Tuning a nanobody against a Planctomycetaceae protein

The target is a Planctomycetaceae protein annotated only as "signal peptide prediction", and this sequence may be just one domain of it. The site combines hydrophobic helical surfaces with a loop rich in charged residues.

Target sequence: MIIQILKWIWVSPWSLVGLVIGLISCSTGGSGRRVDHTLEFQGGLACWLLERTPIGAIAITVGHVILARNQAALDFTRNHERVHVKQYEKWGPLFVPAYFLLSGIVWMRGGKAYRDNPFEVEAFAIDDPHNHRPIV

Starting nanobody (VHH, 116 residues): QVQLQESGGGLVQAGGSLRLSCVASGRISSLSGTVWFRQAPGKERKFVAAITDFFPTYAESVKGRFTISRDNAKNTVHLQMNSLKPEDTAVYYCHSRDEKTDDEYWGKGTQVTVSS

Computed backbone of the complex, before any changes:
Amino acid sequence: MIIQILKWIWVSPWSLVGLVIGLISCSTGGSGRRVDHTLEFQGGLACWLLERTPIGAIAITVGHVILARNQAALDFTRNHERVHVKQYEKWGPLFVPAYFLLSGIVWMRGGKAYRDNPFEVEAFAIDDPHNHRPIV
Amino acid sequence: QVQLQESGGGLVQAGGSLRLSCVASGRISSLSGTVWFRQAPGKERKFVAAITDFFPTYAESVKGRFTISRDNAKNTVHLQMNSLKPEDTAVYYCHSRDEKTDDEYWGKGTQVTVSS
């Protein structure tokens, strides 16, 4: 209990940002639930924001919060996104700056900013959603 | 085409050490990184450790006991396994992805057996 509270504090502001988006998602037609020490939200504002991402994301992790377009997207990506939760817990508030810096370096070296990002290499190595089932 | 070859597996007593090697050959200049997986009998293949140009990462079950390192001069990735436990018994595979073609390459695996 107390260790998880400390992790939430350490990863703030990102966990707070995720929570706010998730709560608004509940107010705008979506739903949320607690899974272990994370919060999961689908639909509503979360869906609206994800539809407008340049990469066409179906789910995203913000601190301890997983946001998805719908329940199917949430179920499909849960284990992959939970790797990002642990990365947030390790890097704290620096995770987002580090993620973008490393993606930028990868892109400048001629690699793929998303897929070759070391945080994504780890996440896909642990759980690649495409190995579970075909993409809908 | 790229080929990956693991070596260094074997039988060791609990508490012992082994060093695995993964040697890459062929068109290797575009490989992004190397990942070690392991598969125990009757179980799913699981992540062990990865190394890229930036930093290594480890599964929680091996953190502090295993060290992954890279020798670019020999196109070899090593996995140093210390304080081995019977739970570490598995076939260990190395895996790499070509960052330009997205082709994936796997080694044939090397058996690691840790006796109590």

All structures and binding outcomes here come from computation, not measurement. Numbering runs sequentially along each chain, with no antibody scheme. Replacements are always in the nanobody, and each mutant is built on and compared with the baseline, meaning the best design so far.

The first mutant combines T52F and F54L in CDR2. T52 only grazes target P118 and V121, while F54 lies against target L102, I105, V106 and P118. All told, the variant is predicted to bind far more weakly, and no reliable bound arrangement emerges. Leucine may cover the hydrophobic patch poorly, or a ring at 52 may crowd it, but the two effects can't be separated.

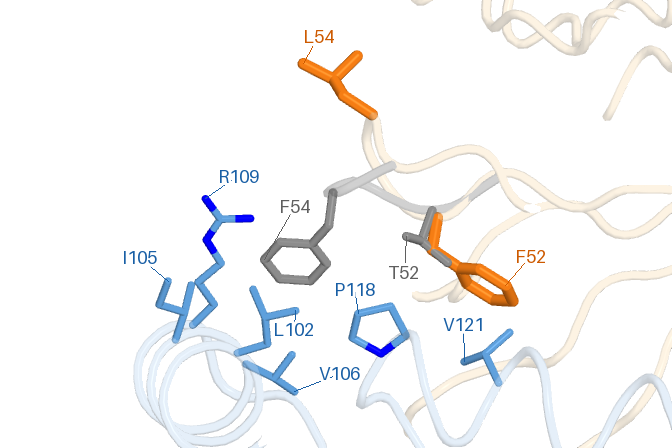
T52F and F54L overlaid on the earlier design's pose near target L102, I105, V106 and P118, with old side chains gray, new ones orange and target residues blue. Dashes in these pictures mark polar contacts in a single prediction; the text counts only contacts that most of the models share.

The next pairs T52D with D102Q. T52 has that light contact with target P118 and V121, and D102 in CDR3 forms a salt bridge with target K112. Given these replacements, the mutant is expected to fall far short of the baseline. The model can't place it with confidence. Putting a carboxylate beside nonpolar residues and removing an ion pair could each be costly.

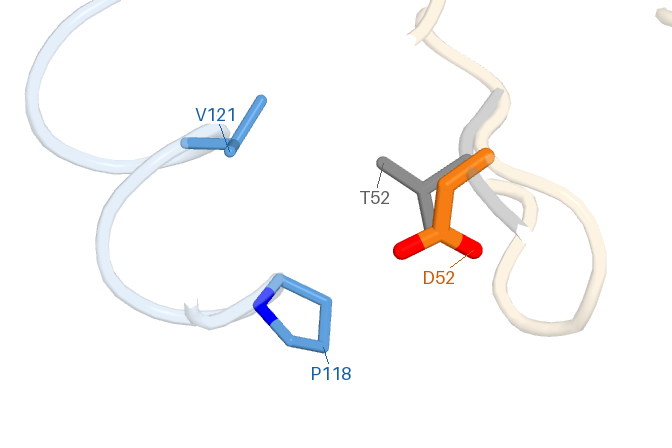
T52D overlaid on the earlier design's pose, beside target P118 and V121.

V35S changes a CDR1 valine that rests on target A125. It is predicted to impair binding, and the mutant's position on the target becomes uncertain. A hydroxyl is presumably a poorer partner than valine for alanine's methyl group.

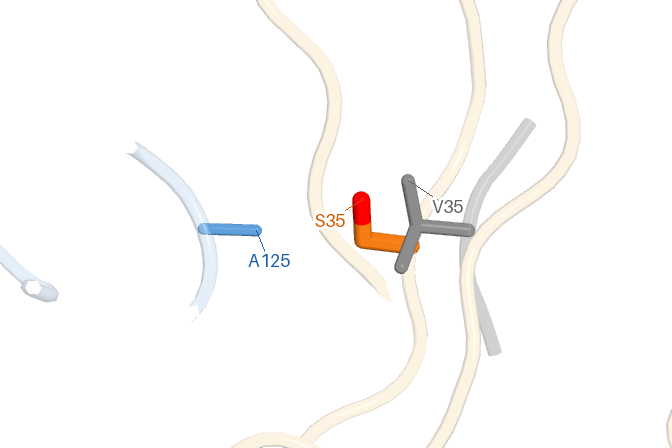
V35S beside target A125.

F55L replaces a CDR2 ring that contacts target W91, L102, P118 and F119. Overall, the modelled variant binds much more weakly, with no dependable pose. Leucine is still hydrophobic, so the size or flat shape of phenylalanine seems to matter.

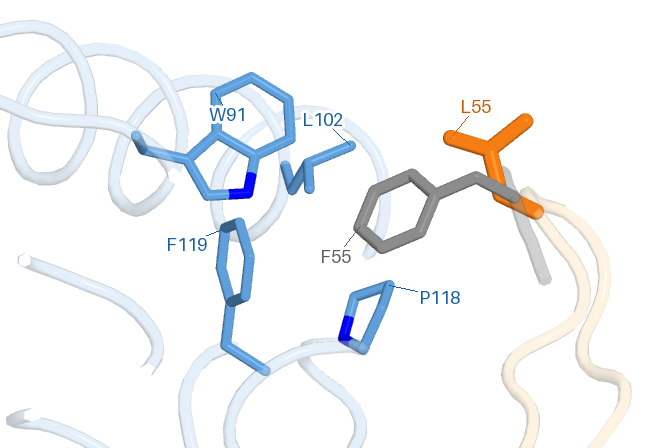
F55L with target W91, L102, P118 and F119.

Now take S32R together with V35S, both in CDR1. S32 just brushes target D116, and V35 sits on target A125. This mutant is expected to trail the baseline badly, and it has no trustworthy placement. Since V35S alone costs less, the arginine likely adds to the loss, perhaps by bringing positive charge near target R109.

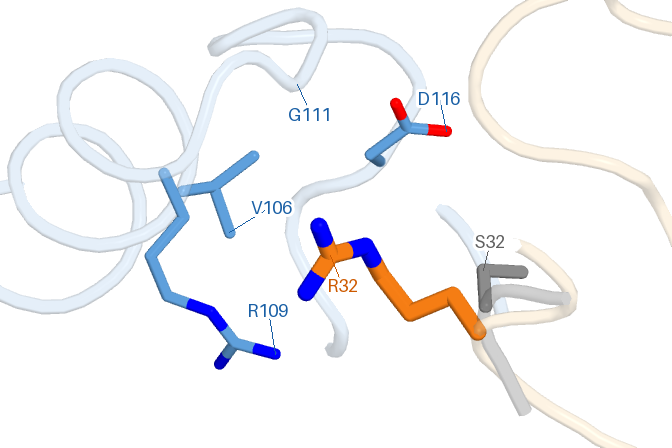
S32R near target V106, R109, G111 and D116.

D53Y and D102N replace two aspartates, which form salt bridges with target R109 and K112 respectively. The pair is predicted to impair binding severely. The model settles on no convincing complex, so the cause could be either lost charge, the bulk of tyrosine, or a combination.

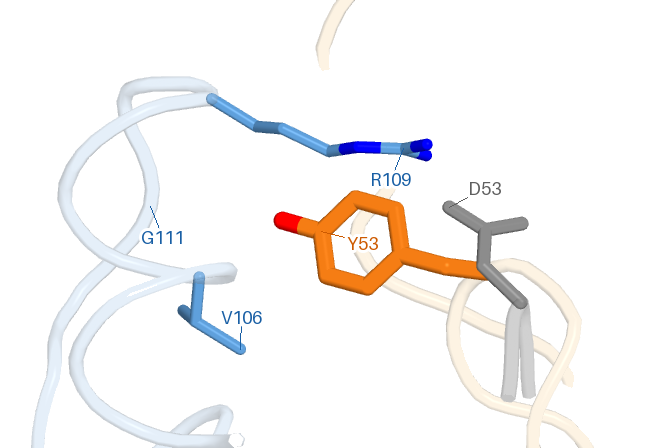
D53Y near target V106, R109 and G111.

G33S adds a side chain to a CDR1 position that has no consistent contact with the target. On balance, this variant is predicted to bind more strongly, and it becomes the baseline. S33 settles against target V121, while nanobody T52 gains packing on target P118 and D53 on target R109. Serine may fill a small gap and steady the loop, as it is less flexible than glycine.

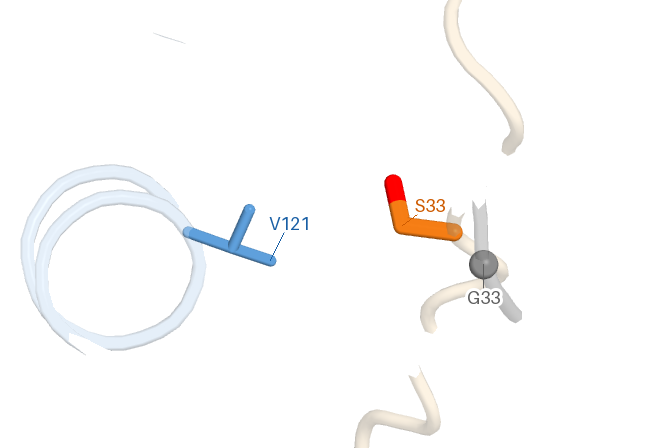
G33S beside target V121.

Next come T57I in CDR2 and E99A in CDR3. T57 leans on target E122. In this baseline, E99 forms a salt bridge with target R109 and contacts G111 and D116, the latter sharing its negative charge. With both replacements, the mutant is expected to surpass the baseline, so both are carried forward. I57 reaches target P118 as well as E122, A99 only skims target K112 and D116, and nanobody D53 loses its packing on R109. Added nonpolar contact or relief of repulsion might outweigh the lost salt bridge, but neither replacement can claim the gain alone.

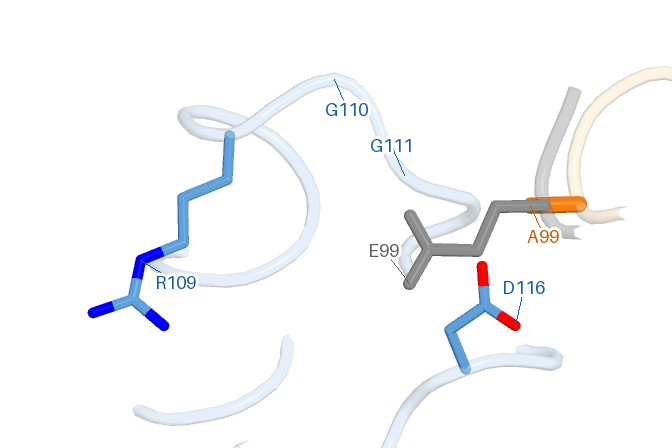
E99A with target R109, G110, G111 and D116.

F55M is then paired with R97Q in CDR3. F55 now contacts target L102, P118 and F119. R97 forms a salt bridge with target D116 and lies against R115 despite their like charges. The combination weakens predicted binding a great deal. M55 keeps only P118, while Q97 trades arginine's contacts for a hydrogen bond to target K112. Nanobody D98 and T101 also gain backbone hydrogen bonds to K112, but these apparently can't offset the lost packing and salt bridge.

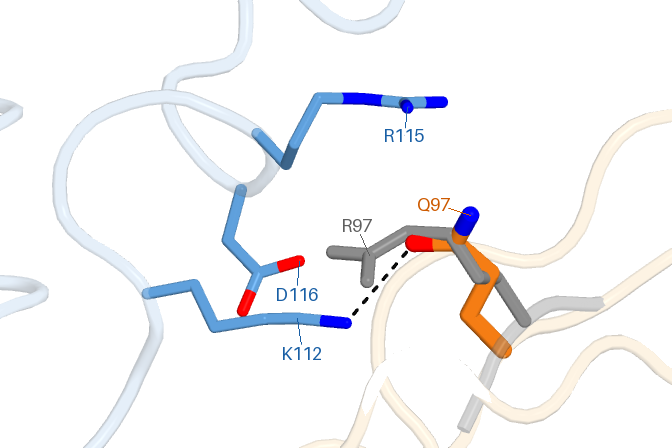
R97Q with target K112, R115 and D116.

F55L is tried on the current baseline, where the ring meets target L102, P118 and F119. All told, the variant binds far more weakly in the model. L55 holds no lasting target contact, and nanobody T52 loses its packing on P118. With the same result on two backgrounds, the ring looks like an anchor that also helps position its neighbours.

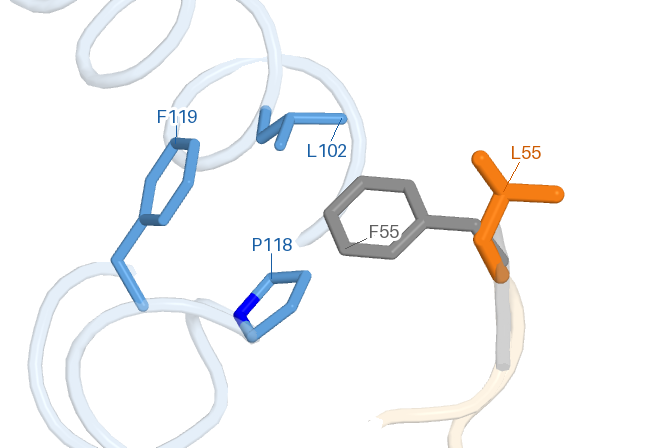
F55L with target L102, P118 and F119.

A99R puts a long, positive side chain where alanine lightly touches target K112 and D116. The mutant is expected to roughly equal the baseline, so A99 stays. R99 makes a backbone hydrogen bond to K112 but no salt bridge to D116, which may be why the new charge brings no benefit.

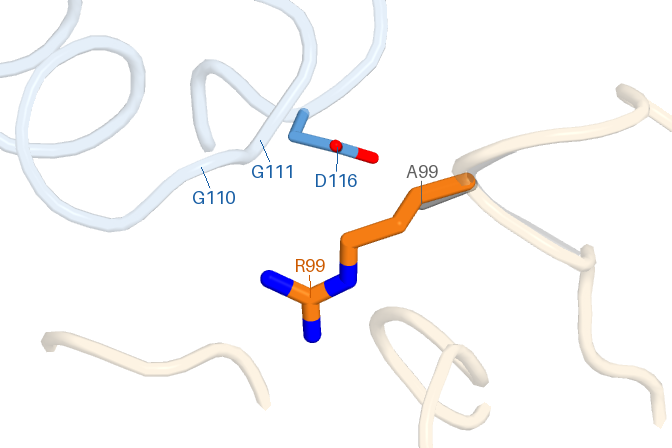
A99R near target G110, G111 and D116.

Another mutant combines F54M and R97H. F54 covers target L102, I105, V106 and P118, and R97 contacts target R115 and pairs with D116. Together the replacements are predicted to cause a large loss of binding, and no credible pose is found. Methionine lacks the broad ring, and histidine is shorter than arginine and mostly uncharged, so either could be responsible.

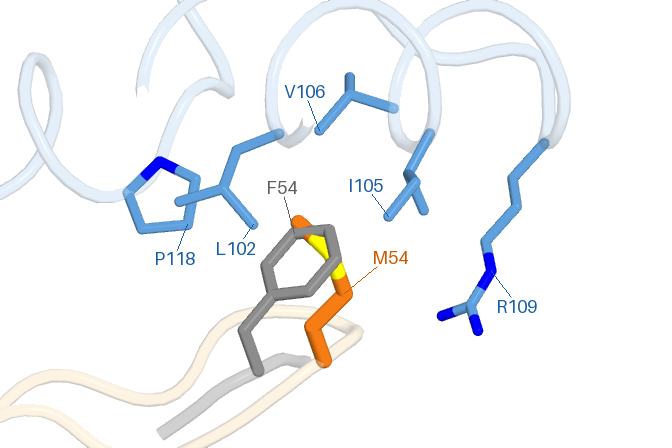
F54M with target L102, I105, V106, R109 and P118.

I57L moves the branch point of a side chain resting on target P118 and E122. Overall, the variant is predicted to bind about the same, and I57 is retained. L57 keeps E122 but loses P118, suggesting that this particular proline contact contributes little.

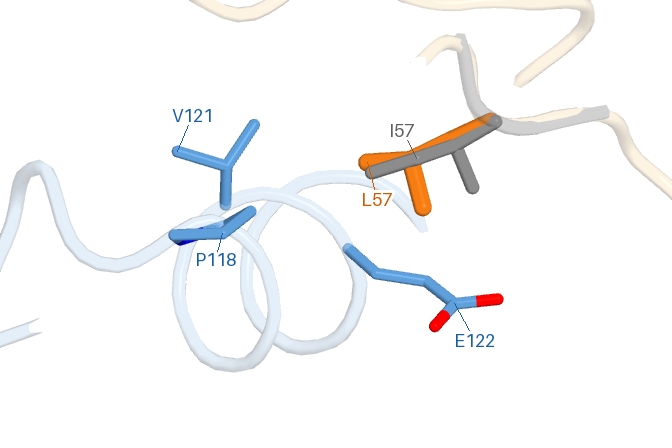
I57L near target P118, V121 and E122.

F54Y adds a hydroxyl to the ring lying across target L102, I105, V106 and P118. Given that replacement, the mutant is expected to fall short of the baseline. Y54 touches the same residues, so the contacts don't explain the drop. One possibility is that the hydroxyl sheds water without finding a partner in this nonpolar patch.

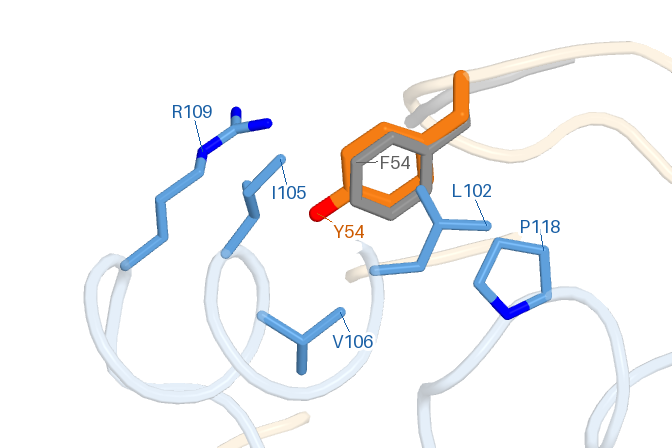
F54Y with target L102, I105, V106, R109 and P118.

S32F puts an aromatic ring where serine makes only glancing contact with target D116. It is predicted to improve binding, and it joins the baseline. F32 spreads over target R109, G110, G111 and D116, and a like-charge approach between nanobody K63 and target K90 disappears. Glycines leave the backbone exposed, which likely gives a flat, uncharged ring a good surface to lie on.

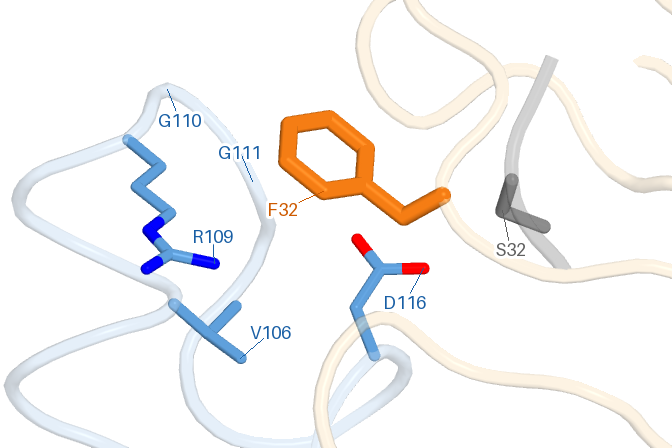
S32F with target V106, R109, G110, G111 and D116.

D53L removes the CDR2 carboxylate that forms a salt bridge with target R109. On balance, the computed binding is about the same, and D53 stays. L53 packs against R109 instead, so nonpolar contact with the arginine seems able to stand in for the ion pair. The earlier loss with D53Y and D102N therefore needn't reflect the missing charge at 53.

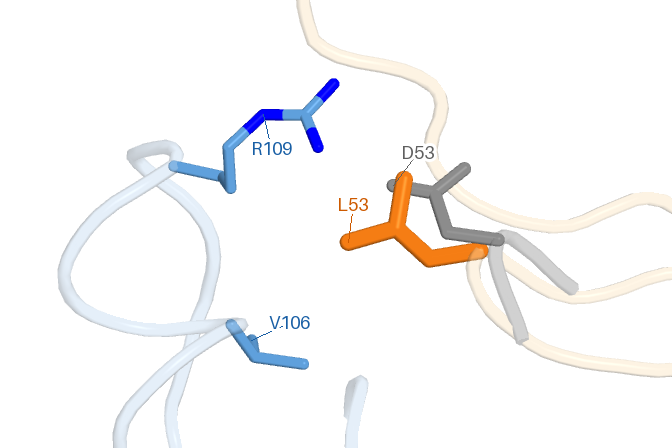
D53L beside target V106 and R109.

F32T puts a small polar residue in place of the ring covering target R109, G110, G111 and D116. This mutant is expected to bind less well than the baseline, so F32 stays. T32 only brushes D116, much as serine did, and nanobody D53 loses its salt bridge to R109. That supports the idea that the ring's broad coverage is what helps.

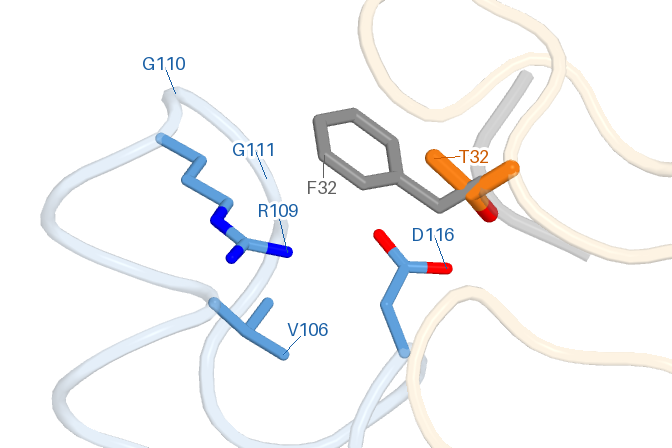
F32T with target V106, R109, G110, G111 and D116.

The best design overall carries S32F, G33S, T57I and E99A. It is predicted to bind far better than the start, although its modelled interface is only moderately confident.

Final sequence: QVQLQESGGGLVQAGGSLRLSCVASGRISSLFSTVWFRQAPGKERKFVAAITDFFPIYAESVKGRFTISRDNAKNTVHLQMNSLKPEDTAVYYCHSRDAKTDDEYWGKGTQVTVSS

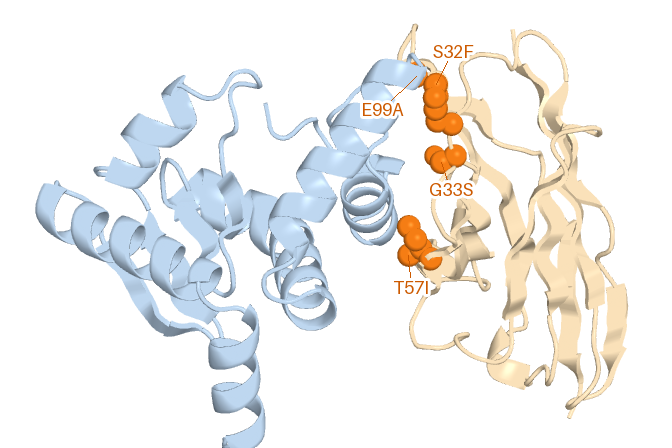
The whole final complex, with the target pale blue, the nanobody pale orange and side chains that differ from the start as orange spheres.

So what does this target want? The predictions favor phenylalanines at nanobody positions 54 and 55, covering the helical patch of target L102, I105, V106, P118 and F119. They favor another at 32, lying across the target loop around G110 and G111, and a small serine at 33 against target V121. Framework F37 and F47, never varied here, add contact with target A125 and, for F47, I126. Keeping R97 paired with target D116 and T52 against target P118 looks prudent, as does keeping D102, though all three were changed only in double mutants.

Other positions appear more forgiving: isoleucine or leucine at 57, aspartate or leucine at 53, and alanine or arginine at 99 give similar predicted binding. The predictions argue against leucine at 55, tyrosine at 54, serine at 35, and small polar residues or probably arginine at 32. Every mutant that gives up a ring at 54 or 55 is predicted to bind much more weakly, so preserve those two first.